# Design review: a nanobody against a Deinococcus CPCC domain protein

Target, a cysteine-rich CPCC domain-containing protein from Deinococcus: MTEEEKRACRVCGLLDPPPYFPYGEDGFSWDFDICDCCGVMHGYEDITVEGARAYRQQWLAAGGVWQHPSSQPPPEQWDLQQQLSHIPTPFK

Starting nanobody: QVQLQESGGGLVQAGDSLRLSCAASGRTVSSIPMGWFRQAPGKEREFVAGINRGDGNTHYADFVKGRFTISRDNVKNTVYLQMNSLKPEDTAVYYCAAYDPPDDYDEYDVDEYWGQGTQVTVSS

Predicted structure:
Amino acid sequence: MTEEEKRACRVCGLLDPPPYFPYGEDGFSWDFDICDCCGVMHGYEDITVEGARAYRQQWLAAGGVWQHPSSQPPPEQWDLQQQLSHIPTPFK
Amino acid sequence: QVQLQESGGGLVQAGDSLRLSCAASGRTVSSIPMGWFRQAPGKEREFVAGINRGDGNTHYADFVKGRFTISRDNVKNTVYLQMNSLKPEDTAVYYCAAYDPPDDYDEYDVDEYWGQGTQVTVSS
């Protein structure tokens, strides 16, 4: 897993600025913080591949909308497909 | 294979304390991430507290910060949840969870293990 992949939300691909690693640098030291984009808790439903994919499927079926814009607003040029491309390869 | 057994739940009054225990086998509690979750009737299961493997960094849901403490005892191979200043809204079944990382460096999928749960009931 690349350094960029280690920074990405495993559900929606959100990349926060470094040095933030929601799952730790080892991939198994998750911080239980809420992803502002998809709403998943890092370390709950997104720690298994099946769980991350199931959460993503549900979030996309509901429209793939940014869940917590008051906490972190979407980037001005936010593109859902571009963000999804950042999902770490094992979790796609 | 990891096995988890919770204990220590019961019926208590608001303001009381309880300590939940999660006895583990199959892996040492310091070698895997572990946590406590709870589920009240008609509600989704929610995160309560977590403890990372190795360094033992702890994490708490906002609603329990300051009242609950997660800890582990490597000799007894047990994880605890100390619950102080209990409120009726803490009434739930409390579950212990463990996550067994794969041995393969290129594998990131974990095996999830859950205990049977222990009931905590807080009356006013």

The site is largely made of target loops, with exposed Phe28, Trp30, Tyr44 and Ile47, alongside strand residue Phe32 and acidic Asp26 and Asp31. The nanobody's CDR3 covers the stretch from Phe28 to Val49, CDR2 meets Asp26 through Phe32, and the framework lies against Phe32, Met41 and Tyr44.

All structures and outcomes here are model predictions, plausible but untested by experiment. Numbering is sequential along each chain and follows no antibody scheme. Edits are always to the binder, and each variant is compared with the parent, the best design so far.

## 1. P102R and D109N

With P102R and D109N in CDR3, predicted binding is reduced. Binder Pro102 rests against the target's Phe28, whereas flexible, charged arginine finds no lasting contact. Asn109 keeps aspartate's packing and its hydrogen bond to the target's Val49 backbone. The visible loss is at 102, though removing the charge at 109 may also matter.

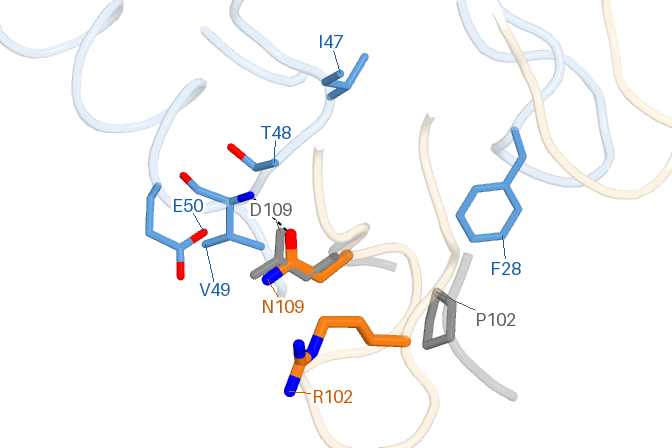
D109N and P102R near target Phe28, Thr48 and Val49, with old side chains gray, new ones orange and target residues blue. Dashes in these pictures mark polar contacts in a single prediction; a bond that most other predictions lack is treated as absent in the text.

## 2. P102A and Y108P

Combining P102A and Y108P sharply reduces predicted binding, and the model cannot place the variant reliably. In the parent, both CDR3 residues touch the target's Phe28, and binder Tyr108 also reaches target Met1 and Phe91. Shrinking both side chains while relocating a proline probably costs surface and loop shape.

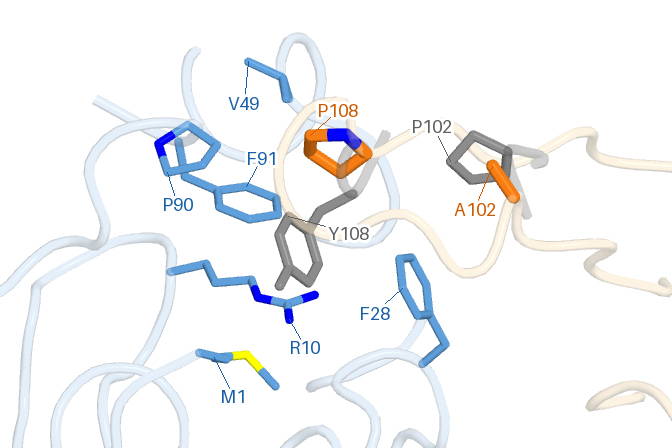
Y108P and P102A with target Met1, Phe28 and Phe91.

## 3. P101A and V110G

P101A and V110G leave predicted binding reduced. Binder Ala101 still meets the target's Phe28, but Gly110 has no side chain to replace valine's contact with target Phe28 and Ile47. Neighboring binder Asp109 also lets go of target Val49. A new hydrogen bond from binder Tyr99 to the target's Ile47 backbone apparently cannot compensate.

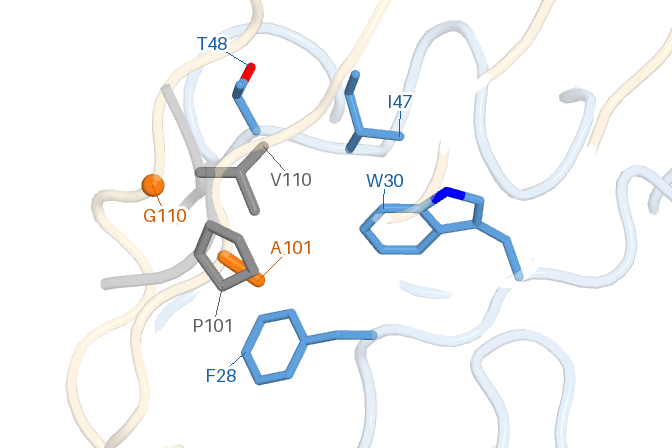
V110G and P101A with target Phe28, Ile47 and Thr48.

## 4. N52S and R53V

Predicted binding is greatly reduced by N52S and R53V in CDR2. Valine cannot form the salt bridge that binder Arg53 makes with the target's Asp26, and it shifts from target Phe28 to Ser29. Binder position 52 moves from target Ser29 to Asp31. The missing charge pair is a plausible cause.

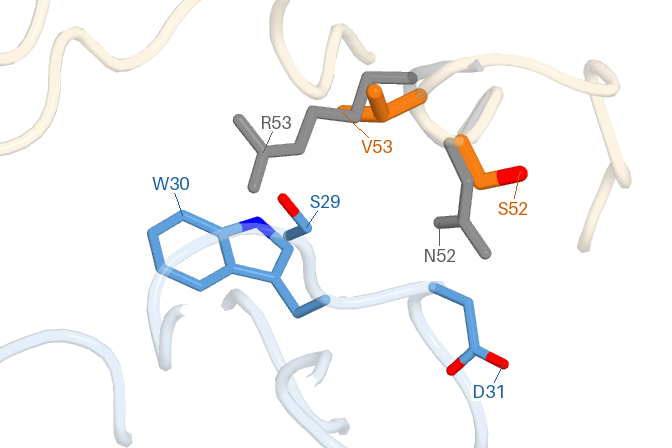
R53V and N52S near target Ser29, Trp30 and Asp31, with the old binder laid onto the new pose.

## 5. H59R and E112L

For H59R in CDR2 with E112L in CDR3, predicted binding is reduced. Binder Arg59 keeps the target's Phe32 and trades contact with Asp31 for a salt bridge to Asp33. Binder Leu112 loses glutamate's contact with target Thr48 and settles nowhere else. Binder Tyr99 gains a hydrogen bond to the target's Gly43 backbone, so new polar contacts alone do not ensure a gain.

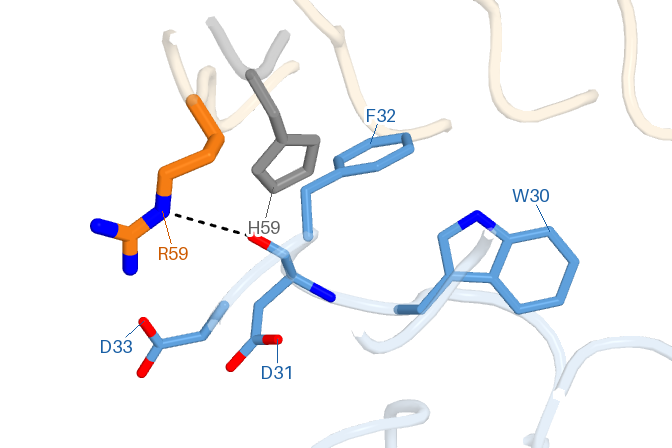
H59R with target Asp31, Phe32 and Asp33.

## 6. Y99L and P102W

Y99L with P102W greatly reduces predicted binding and yields no dependable pose. Binder Tyr99 normally lies against the target's Trp30 and Ile47, where leucine would offer less flat surface. Tryptophan at 102 may also crowd the spot beside target Phe28. Either edit could be responsible.

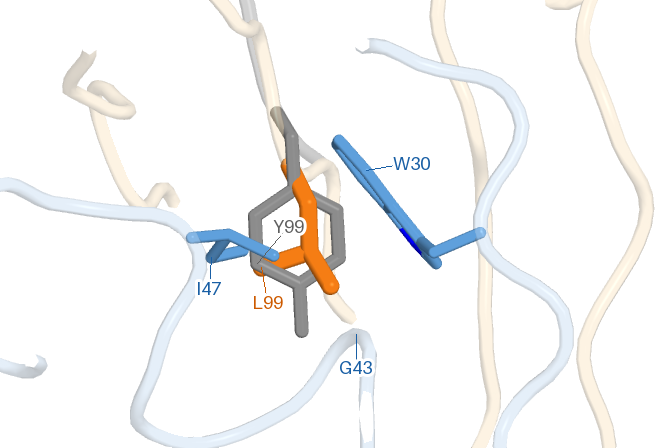
Y99L near target Trp30 and Ile47, with the variant laid onto the parent's pose.

## 7. P101V and V110L

After P101V and V110L, predicted binding is essentially unchanged. Binder Val101 takes over proline's contact with the target's Phe28. Binder Leu110 also holds that ring, while exchanging target Ile47 for Trp30. This patch seems to accept other aliphatic side chains, but with no gain the parent stays.

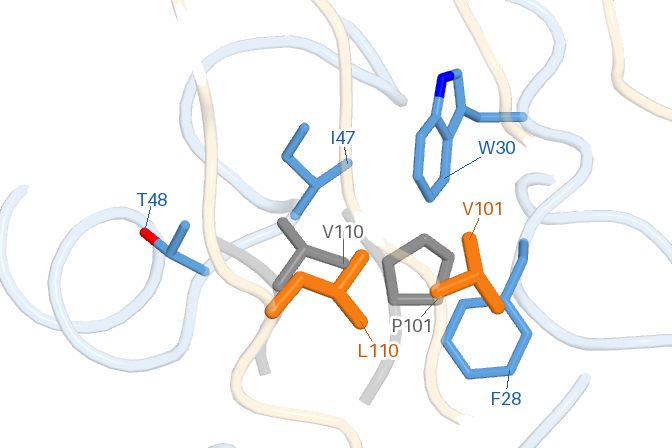
V110L and P101V with target Phe28, Trp30 and Ile47.

## 8. R53S and E112Q

The pair R53S and E112Q reduces predicted binding. Short, neutral Ser53 loses the binder's salt bridge to target Asp26 and only grazes Phe28. Binder Gln112 leaves the target's Thr48 and just brushes Tyr44 and Ile47. As in variant 4, Arg53 looks useful, though it is again replaced alongside another edit.

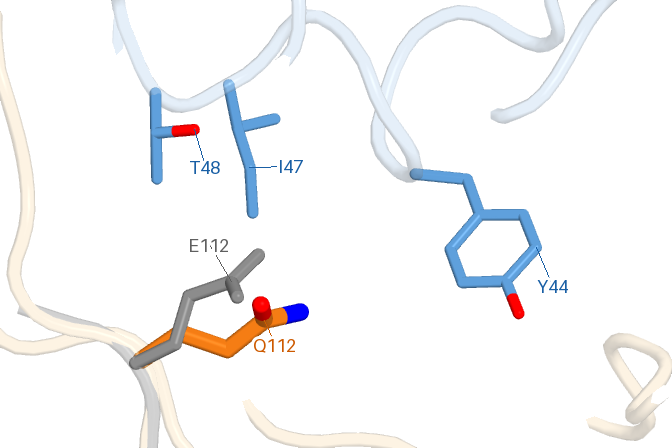
E112Q with target Tyr44, Ile47 and Thr48.

## 9. P101V and V110P

With P101V and V110P, predicted binding is steeply reduced, and no reliable complex emerges. This differs from variant 7 only at binder position 110, which points to the proline. It restricts the backbone and removes an amide hydrogen, probably distorting CDR3 where it meets the target's Phe28 and Ile47.

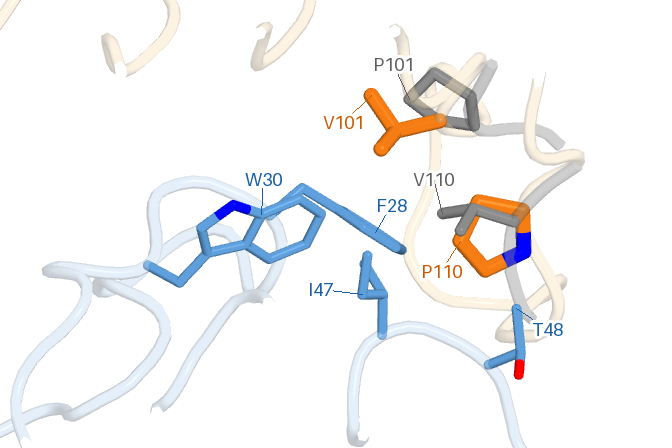
V110P and P101V with target Phe28, Trp30 and Ile47.

## 10. P102E and D109Y

P102E and D109Y cause a large reduction in predicted binding, leaving the pose uncertain. Glutamate puts a charge where binder Pro102 meets the target's nonpolar Phe28. Tyrosine may be too bulky to copy the close approach of binder Asp109 to the target's Val49 backbone.

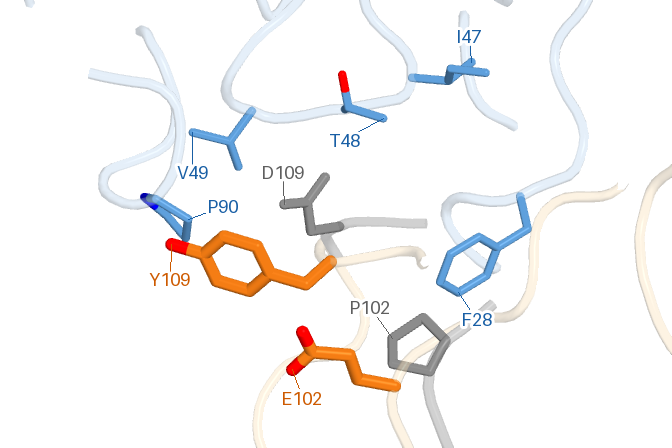
D109Y and P102E with target Phe28, Thr48 and Val49.

## 11. Y108F and D109Y

Predicted binding is greatly reduced with Y108F and D109Y, and the binder has no trustworthy placement. Phe108 retains the ring that meets the target's Met1, Phe28 and Phe91 in the parent, losing only a hydroxyl. The more drastic D109Y, shared with variant 10, is the likelier cause.

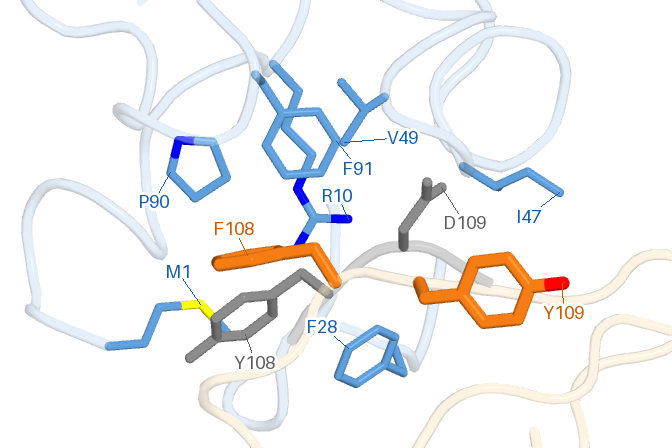
Y108F and D109Y with target Met1, Phe28, Val49 and Phe91.

## 12. N52Q and Y99W

With N52Q in CDR2 and Y99W in CDR3, predicted binding is improved. The longer binder Gln52 still touches the target's Ser29 and now hydrogen-bonds to the backbone of Ser29 and Trp30. Binder Trp99 keeps target Trp30 and Ile47, and its broader ring also reaches Phe32. Either edit may supply the gain, which comes despite binder Glu112 slipping off target Thr48. Both are carried into the new parent.

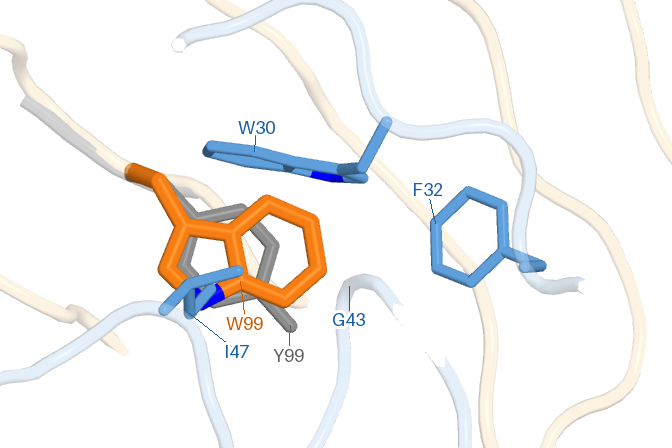
Y99W with target Trp30, Phe32 and Ile47.

## 13. D109V and V110M

D109V plus V110M sharply reduces predicted binding, and the model finds no convincing pose. Valine lacks the polar side chain of binder Asp109, which hydrogen-bonds to the target's Val49 backbone. Long, flexible methionine may also fit target Phe28 and Ile47 less neatly than binder Val110.

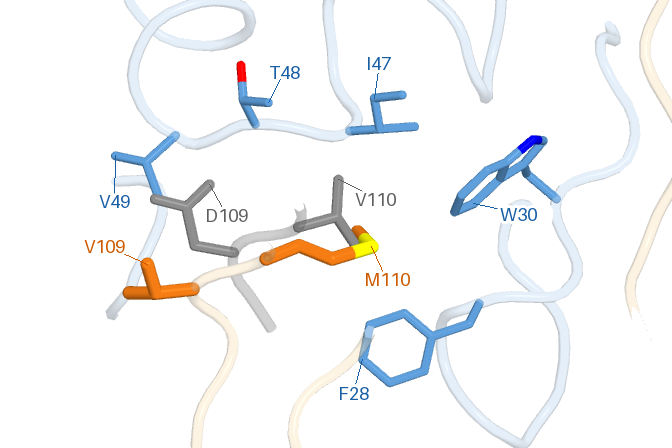
V110M and D109V with target Phe28, Ile47 and Val49.

## 14. H59Y and E112L

H59Y and E112L together improve predicted binding. Binder Tyr59 stays against the target's Asp31 and Phe32, though without histidine's hydrogen bond to the Asp31 backbone. Binder Leu112 settles on target Tyr44 and Ile47, a nonpolar surface that glutamate only skimmed. Binder Trp99 gains a hydrogen bond to the target's Gly43 backbone, while binder Arg53 and Tyr108 leave target Phe28.

Leu112 found no stable partner in variant 5, so its fit appears to depend on the rest of the binder. Both edits join the parent.

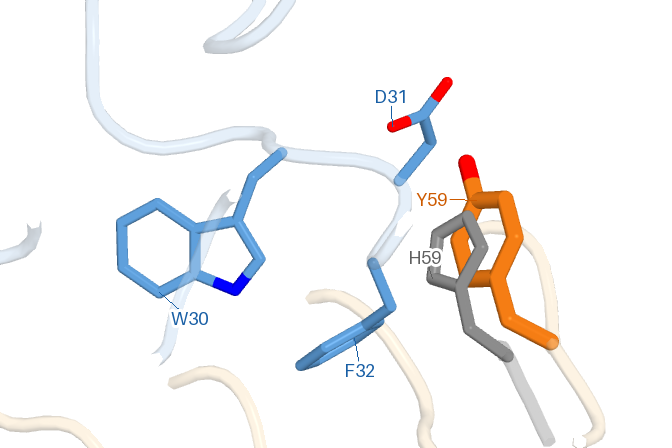
H59Y with target Trp30, Asp31 and Phe32.

## 15. W99F and D109N

For W99F with D109N, predicted binding is greatly reduced. Binder Phe99 touches the same target Trp30, Phe32 and Ile47 but lacks the indole NH to bond with the Gly43 backbone. Binder Leu112 also loses target Ile47. Asn109 preserves aspartate's contacts, yet it appears in reduced variant 1 too, so it may share the cost.

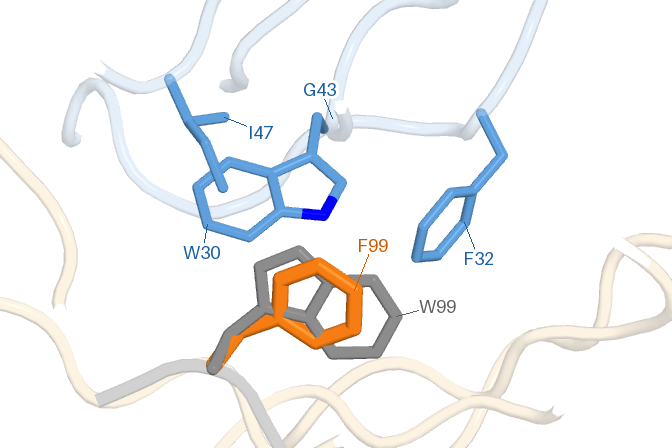
W99F with target Trp30, Phe32, Gly43 and Ile47.

## 16. Y59H and P102S

Y59H and P102S bring a large reduction in predicted binding. Binder His59 regains its hydrogen bond to the target's Asp31 backbone, but small, polar Ser102 drifts off target Phe28. Binder Val110 also loses a backbone-to-backbone hydrogen bond with target Ile47. That suggests a loosened CDR3, although the reversal at 59 may contribute.

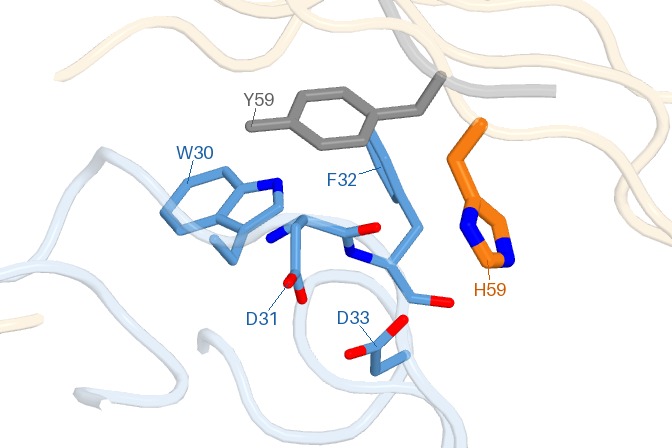
Y59H with target Asp31, Phe32 and Asp33.

## 17. G50T and V110I

Predicted binding is greatly reduced by G50T in CDR2 and V110I in CDR3. Binder Thr50 presses on the target's Phe32, which glycine hardly reaches, and Ile110 retains valine's contacts. However, binder Gln52 loses its packing on target Ser29, and binder Pro102 loses target Phe28. Added bulk may displace these neighbors, but the contacts do not fully explain so large a drop.

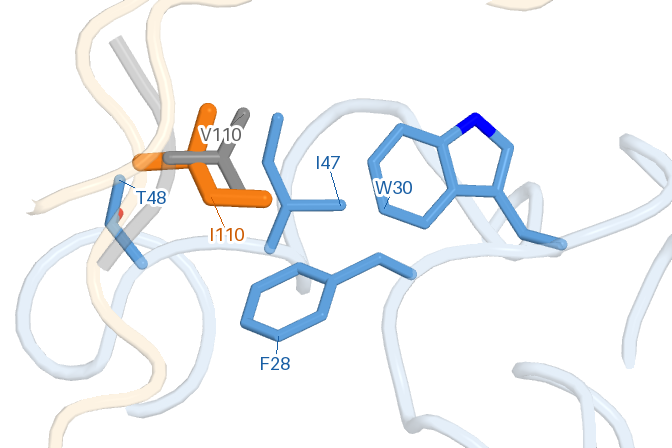
V110I with target Phe28, Trp30 and Ile47.

## The resulting design

The best design is variant 14, carrying N52Q, H59Y, Y99W and E112L. Its predicted binding is greatly improved over the start, and its interface is modelled with confidence.

Final sequence: QVQLQESGGGLVQAGDSLRLSCAASGRTVSSIPMGWFRQAPGKEREFVAGIQRGDGNTYYADFVKGRFTISRDNVKNTVYLQMNSLKPEDTAVYYCAAWDPPDDYDEYDVDLYWGQGTQVTVSS

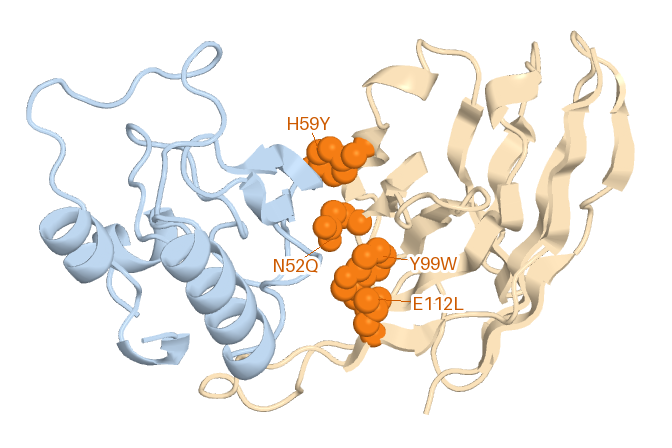
The final complex, with the target pale blue, the binder pale orange and side chains that differ from the start as orange spheres.

## What this target wants

The predictions favor broad nonpolar coverage supported by hydrogen bonds to the target's backbone. Binder Trp99 does both, spanning target Trp30, Phe32 and Ile47 and bonding to Gly43. The target's Phe28 suits compact binder residues: Pro101, Pro102 and Val110, with Val101 and Leu110 tolerated together. Target Tyr44 takes binder Leu112 and framework Phe37 and Trp114. Binder rings at 47 and 59 cover target Phe32, and Tyr108 covers the target's Met1, Pro90 and Phe91.

At the polar edges, the model favors binder Gln52 reaching the target's Trp30 backbone, Arg53 paired with target Asp26, and Asp109 beside the target's Val49 backbone.

The predictions argue against replacing binder Pro102, Asp109 or Arg53, shrinking the ring at 99, putting glycine or proline at 110, or enlarging 50 and 110 together. Because every variant pairs edits, these preferences for individual positions remain inferences.